User: A lone arginine stands out in a largely hydrophobic site on my target, a 4'-phosphopantetheinyl transferase family protein from Streptomyces. How does this minibinder sit there?

Target: MHFSLSHSGGGVLLAFAASPVGVDLQRVPNLKVADRVADLLTAEERQELAAHDVLTRPTAFARVWTRKEAYLKGLGMGLGRAPSLDYLGAGEAPVSPAGWCVRDVTAGSGYAAAVAVRLEEVDTI

Starting binder: LPFFKSADVYVKRGPDAEEEEKATIRVLDADPDLGLLLAQAELPPAYRPGAPDDDGDDVLVVIARVPGSDEPIEMLLPLNQ

Model: Every structure and effect on binding described here is computed, with no experiment behind it. The binder's third strand and flanking loop pair with the target backbone from Gly10 to Ala18. Nonpolar side chains cover target Leu5, Leu14 and Phe16 on one face of the sheet, and Leu13, Val105 and Val115 on the other. Binder Asp29 and Asp31 form salt bridges with that arginine, Arg103. Each mutant is compared with the parent, the best design so far.

User: Binder Leu28 grazes target Leu13, Val105 and Thr106. Would L28N be an affinity-maturing substitution?

Model: No, predicted affinity stays flat, and the parent stands. Asn28 makes no lasting contact, while binder Gln40 reaches target Leu13 and Thr106, perhaps compensating.

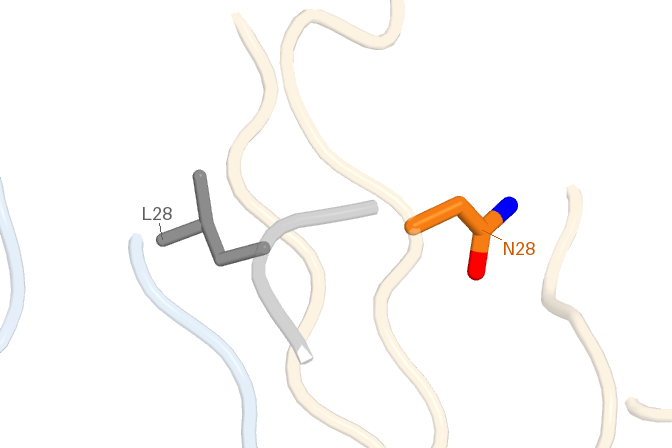
L28N, with the old binder laid onto the new pose, the old side chain gray and the new orange; target residues, blue elsewhere, are too distant to draw. Only one of the repeated predictions is pictured each time, with dashes for its possible hydrogen bonds; the description keeps to bonds found in a majority of the models.

User: Is A7V/L28V/V66L positive, negative or null? Besides Leu28, it replaces Ala7, which brushes target Phe16, and Val66, which rests on target Met1 and Phe16.

Model: Null, by prediction. Val7 and Leu66 lack steady contacts, and Val28 skims target Val105. New hydrogen bonds to target Thr106 and His7 may offset the lost packing.

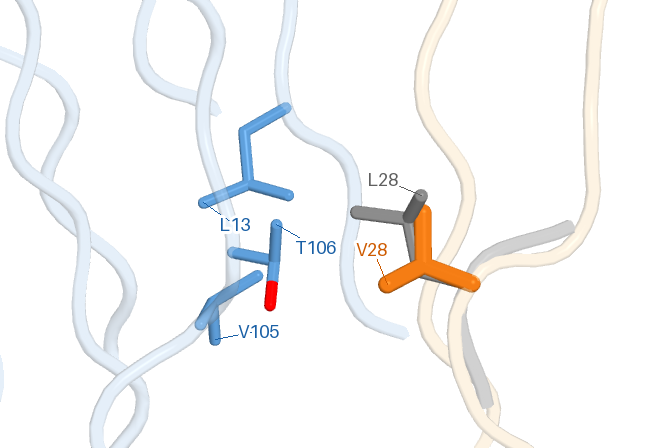
L28V beside target Leu13, Val105 and Thr106.

User: Binder Phe4 covers target Met1, Phe16 and Ala17, Asp31 pairs with target Arg103, and Arg48 lies against target Gly10. Does F4W/D31L/R48L make the binder stick better?

Model: No, modelled binding stays roughly where it was. Trp4 adds target Ala18, but both leucines make only glancing contact. The lost salt bridge seems dispensable, unless tryptophan masks its cost.

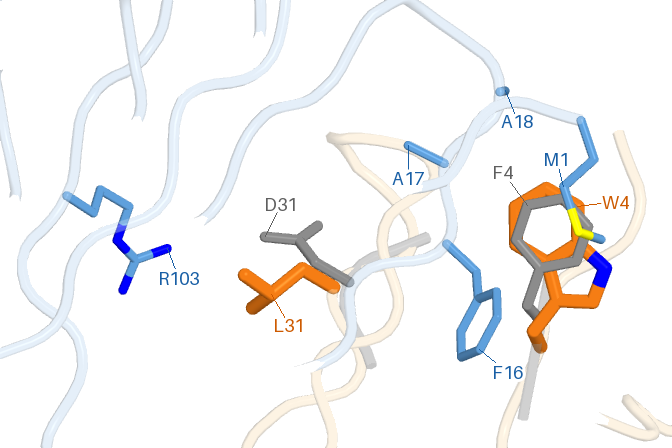
F4W and D31L with target Met1, Phe16, Ala17, Ala18 and Arg103.

User: Would R48G/L77R mature affinity? Binder Arg48 meets target Gly10, and Leu77 sits on target Leu5 and His7.

Model: No, it erodes predicted affinity. Gly48 hardly reaches the target. Arg77 hydrogen-bonds to the backbone of target Leu5 but approaches target Lys73. Charge repulsion is a plausible cause, though glycine could also loosen its loop.

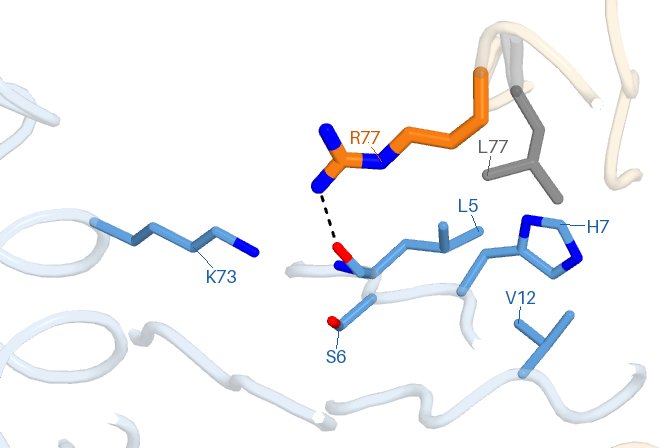
L77R among target Leu5, His7, Val12 and Lys73.

User: Binder Leu37 meets target Phe16 through both backbone and side chain. Changing it along with Leu77, is L37V/L77M positive, negative or null?

Model: The computed effect is null. Val37 keeps the backbone bond but loses the packing, while Met77 holds target Leu5 and His7 and adds Val12. A flexible, uncharged chain apparently suits that patch.

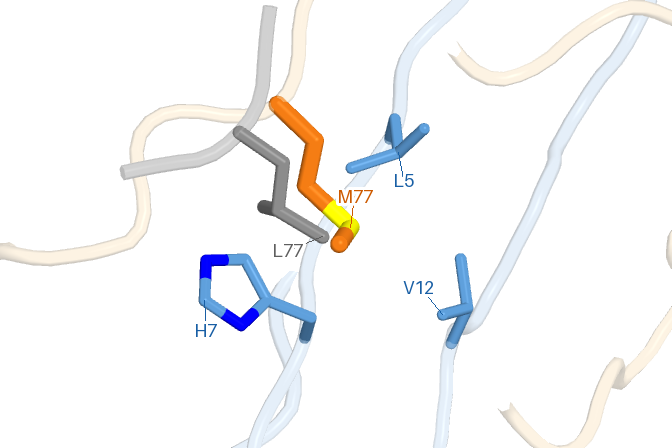
L77M with target Leu5, His7 and Val12.

User: Binder Pro2 leans on target Ala18, and Ala7 just reaches target Phe16. Does P2D/A7E improve binding?

Model: No, binding is predicted to worsen. Neither new residue holds a contact. Carboxylates are costly to strip of water and probably suit this nonpolar edge poorly, though neither can be blamed alone.

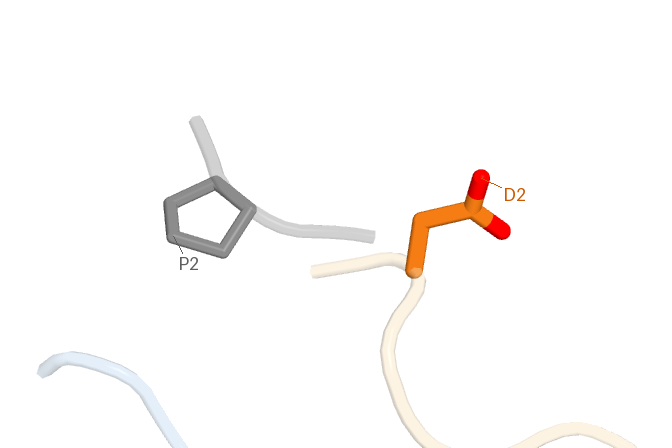
P2D, with the old binder laid onto the new pose and no target residue near enough to draw.

User: Would L28R/L38F count as affinity-maturing? Binder Leu28 is peripheral, while Leu38 nestles among target Leu13, Ala15, Val105 and Val115.

Model: No, expected affinity falls. Arg28 bonds to the backbone of target Thr106, and Phe38 gains target Val23 but loses Ala15 and Val115. The rigid ring may fit less well, although arginine could share responsibility.

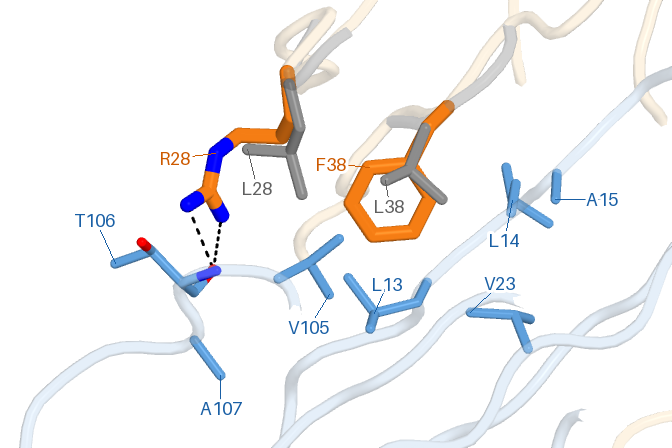
L38F and L28R with target Leu13, Ala15, Val23, Val105 and Thr106.

User: Binder Leu36 contacts target Val115, and Leu79 grazes target His7. Which way does L36I/L79P move affinity?

Model: Neither way, in the model. Ile36 shifts to target Ala17, Pro79 has no stable contact, and binder Asp31 loses its salt bridge. Exchanging one nonpolar partner for another may cost little.

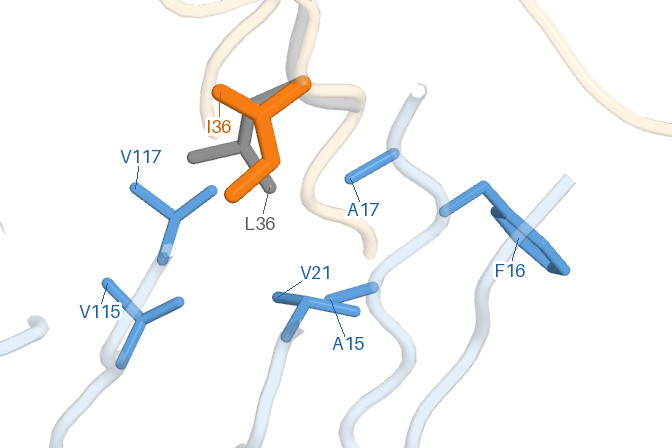
L36I near target Ala17, Val115 and Val117.

User: Does L37M, at the leucine against target Phe16, tighten binding?

Model: No, predicted binding hardly moves. Met37 preserves both the backbone bond and the packing, so it seems to do leucine's job.

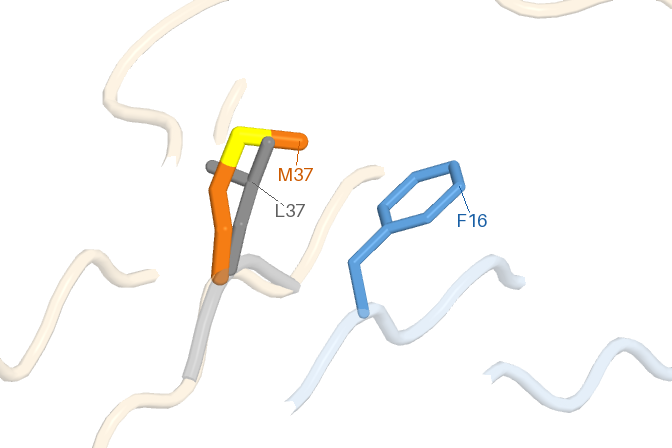
L37M beside target Phe16.

User: Binder Ala23 has no steady contact, and Gln40 skims target Val12 and Ala107. Would A23M/Q40L mature affinity?

Model: Yes, it matures predicted affinity, and this mutant becomes the parent. Leu40 settles against target Leu13, while Met23 has no regular partner in this model. Extra hydrophobic burial at position 40 is the likelier reason, but neither substitution is tested alone.

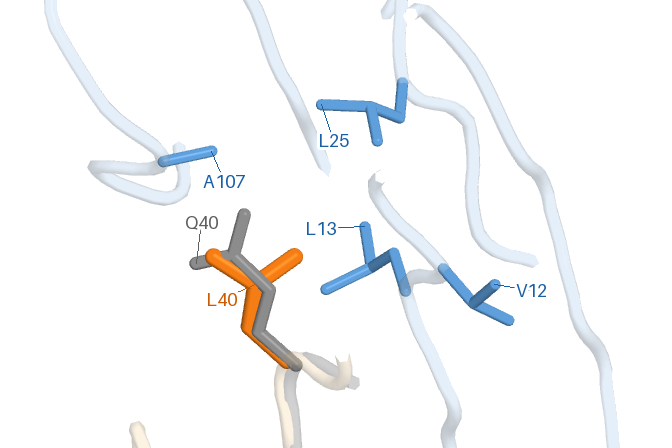
Q40L with target Val12, Leu13, Leu25 and Ala107.

User: Binder Leu77 now touches target Leu5, His7 and Val12. Is L77M alone positive, negative or null?

Model: Null, as computed, so leucine stays. Methionine covers the same residues, suggesting the two are interchangeable here.

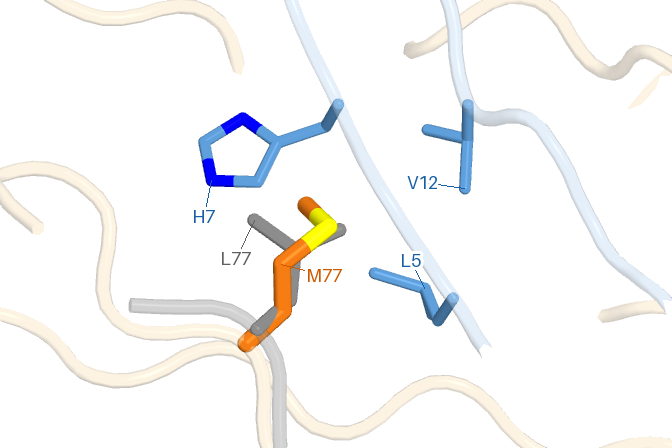
L77M against target Leu5, His7 and Val12.

User: Binder Leu1 lacks a consistent contact. Does L1A help the binder stick?

Model: No, expected binding is about the same. Ala1 is equally detached, so this terminal side chain probably matters little.

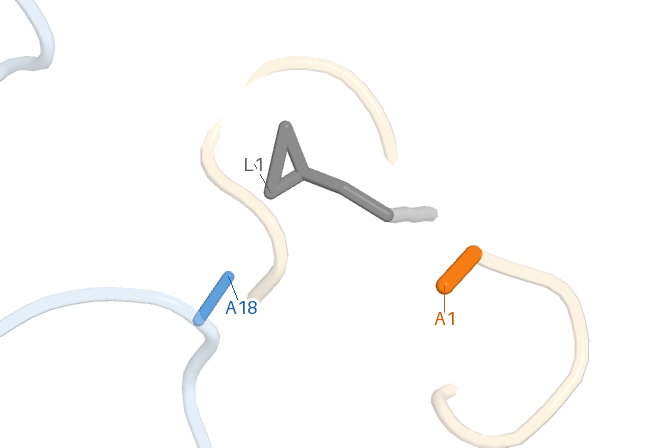
L1A near target Ala18.

User: Binder Ala39 pairs with the backbone of target Leu14, Leu40 covers target Leu13, and Leu43 bonds to target Gly10 while touching Val12. Would A39R/L40D/L43A be affinity-maturing?

Model: No, predicted affinity drops sharply. The mutant cannot be placed reliably, so its contacts are unknown. Putting charges into the pairing strand while trimming a neighbouring leucine plausibly disrupts the interface's centre, but the effects cannot be separated.

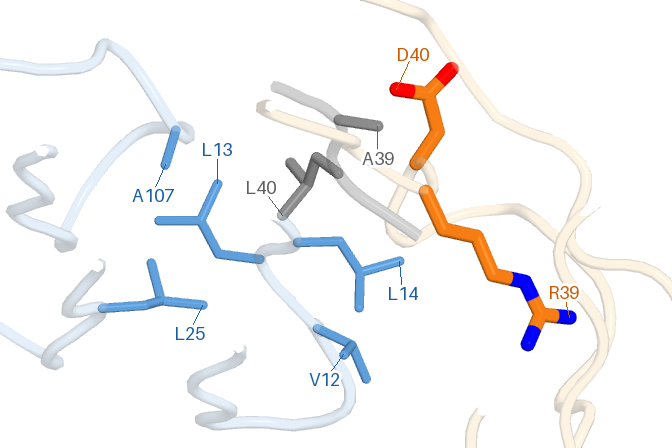
A39R and L40D, laid onto the parent's pose, with target Val12, Leu13 and Leu14.

User: Is F4P/A39V/L77M positive, negative or null? Binder Phe4 now lies on target Met1, Ala17 and Ala18, with Ala39 and Leu77 placed as before.

Model: Positive, by prediction, making this the new parent. Pro4 keeps target Met1, and the binder's Phe3 takes over target Ala17 and Ala18. Val39 and Met77 retain their predecessors' contacts. Since L77M alone is neutral, the gain may come from proline shaping the loop or valine favoring the strand.

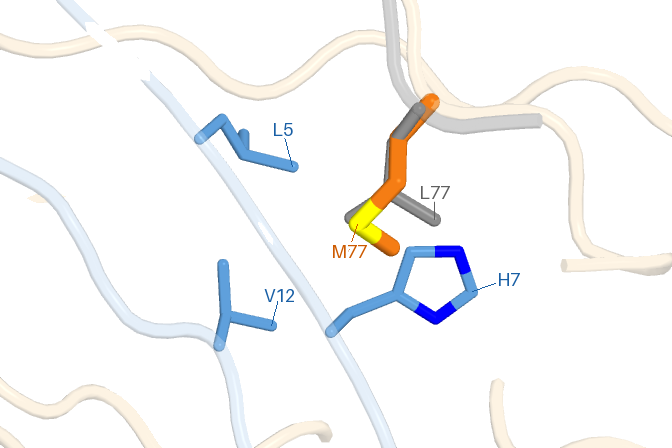
L77M alongside target Leu5, His7 and Val12.

User: Binder Ser69 sits in a loop with no firm contact. Does S69V strengthen binding?

Model: No, modelled binding stays level. Val69 only brushes target Met1, probably burying too little to matter.

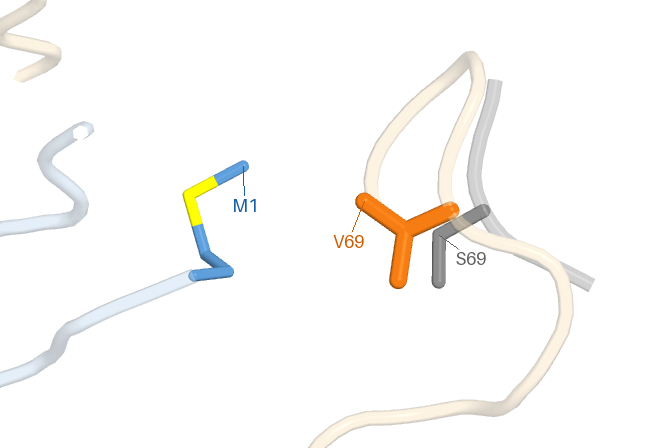
S69V near target Met1.

User: Binder Asp29 pairs with target Arg103, and Glu74 grazes target Phe3. Would D29I/E74Y mature affinity?

Model: No, computed affinity stays flat. The salt bridge goes, and both new side chains touch only lightly. Added packing elsewhere, including on target Val105 and Leu14, may balance the loss.

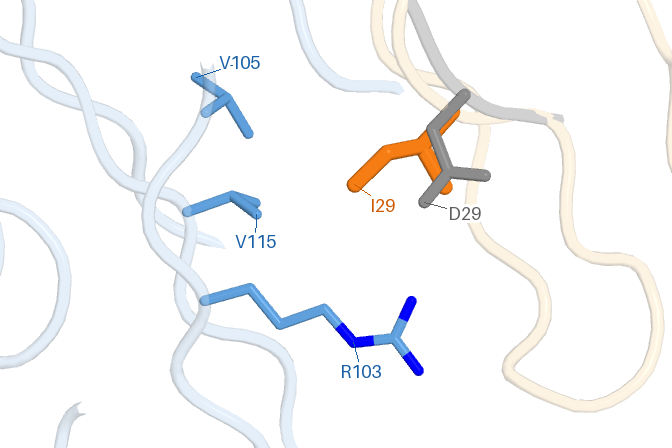
D29I with target Arg103, Val105 and Val115.

User: Binder Leu37 still rests on target Phe16. Is L37K positive, negative or null?

Model: Negative, in the prediction. Lys37 keeps the backbone bond and packing, but the binder's N-terminal loop loses contacts and its Asp29 salt bridge breaks. With valine and methionine tolerated here, charge beside a hydrophobic patch is the likely problem.

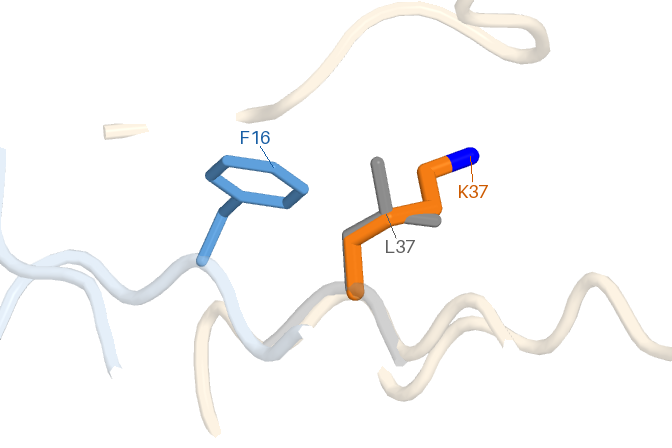
L37K beside target Phe16.

User: Binder Leu79 only skims target His7. Does L79R make the binder stick better?

Model: Yes, it improves predicted binding and is carried forward. Arg79 touches target His7 just as lightly, so the contacts do not explain the gain.

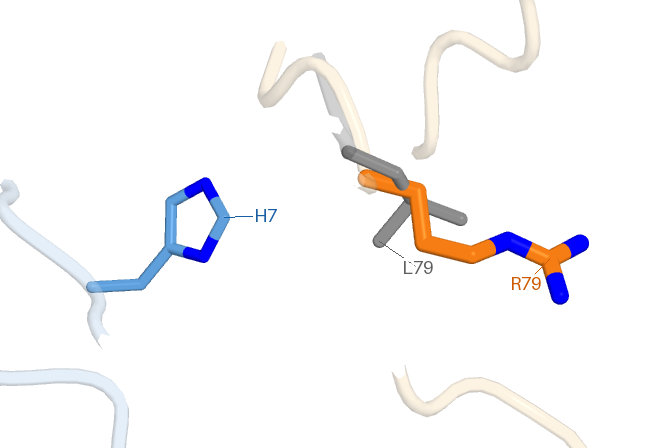
L79R beside target His7.

User: Which design comes out best overall?

Model: The one carrying F4P/A23M/A39V/Q40L/L77M/L79R. It is predicted to bind far better than the start, with a confidently modelled interface in which Met23 also reaches target Val12.

Final binder: LPFPKSADVYVKRGPDAEEEEKMTIRVLDADPDLGLLLVLAELPPAYRPGAPDDDGDDVLVVIARVPGSDEPIEMLMPRNQ

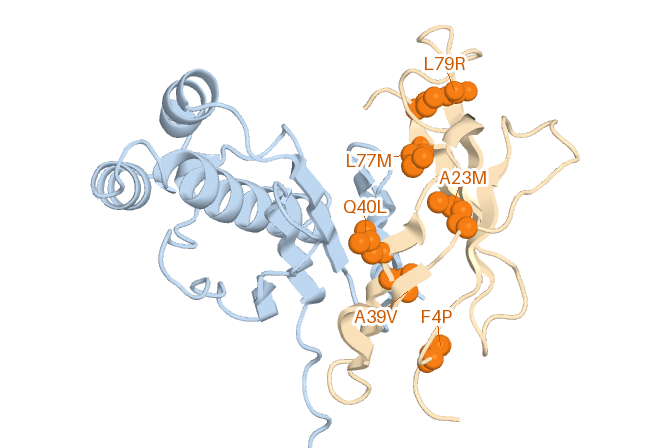
The final complex, with the target pale blue, the binder pale orange and side chains that differ from the start as orange spheres.

User: What does this target want from a binder?

Model: The predictions favor backbone pairing along binder positions 35 to 43, lined with nonpolar side chains: leucine at 38, 40 and 43, alanine or valine at 39, and leucine or something similar at 36 and 37. They also favor hydrophobic cover of the target's Leu5, Leu14 and Phe16 face, supplied by binder Val62, Ile73 and Met75, with leucine or methionine at 77 and a ring from the N-terminal loop near target Ala17. Either salt bridge to target Arg103 appears expendable, though no mutant replaces both aspartates.

They disfavor lysine at 37 and, judging only from combined substitutions, charges at 39, 40 or 77, acids at 2 and 7, and phenylalanine at 38. Charge can be favorable at the rim, as with binder Arg79, but the modelled centre is best kept hydrophobic.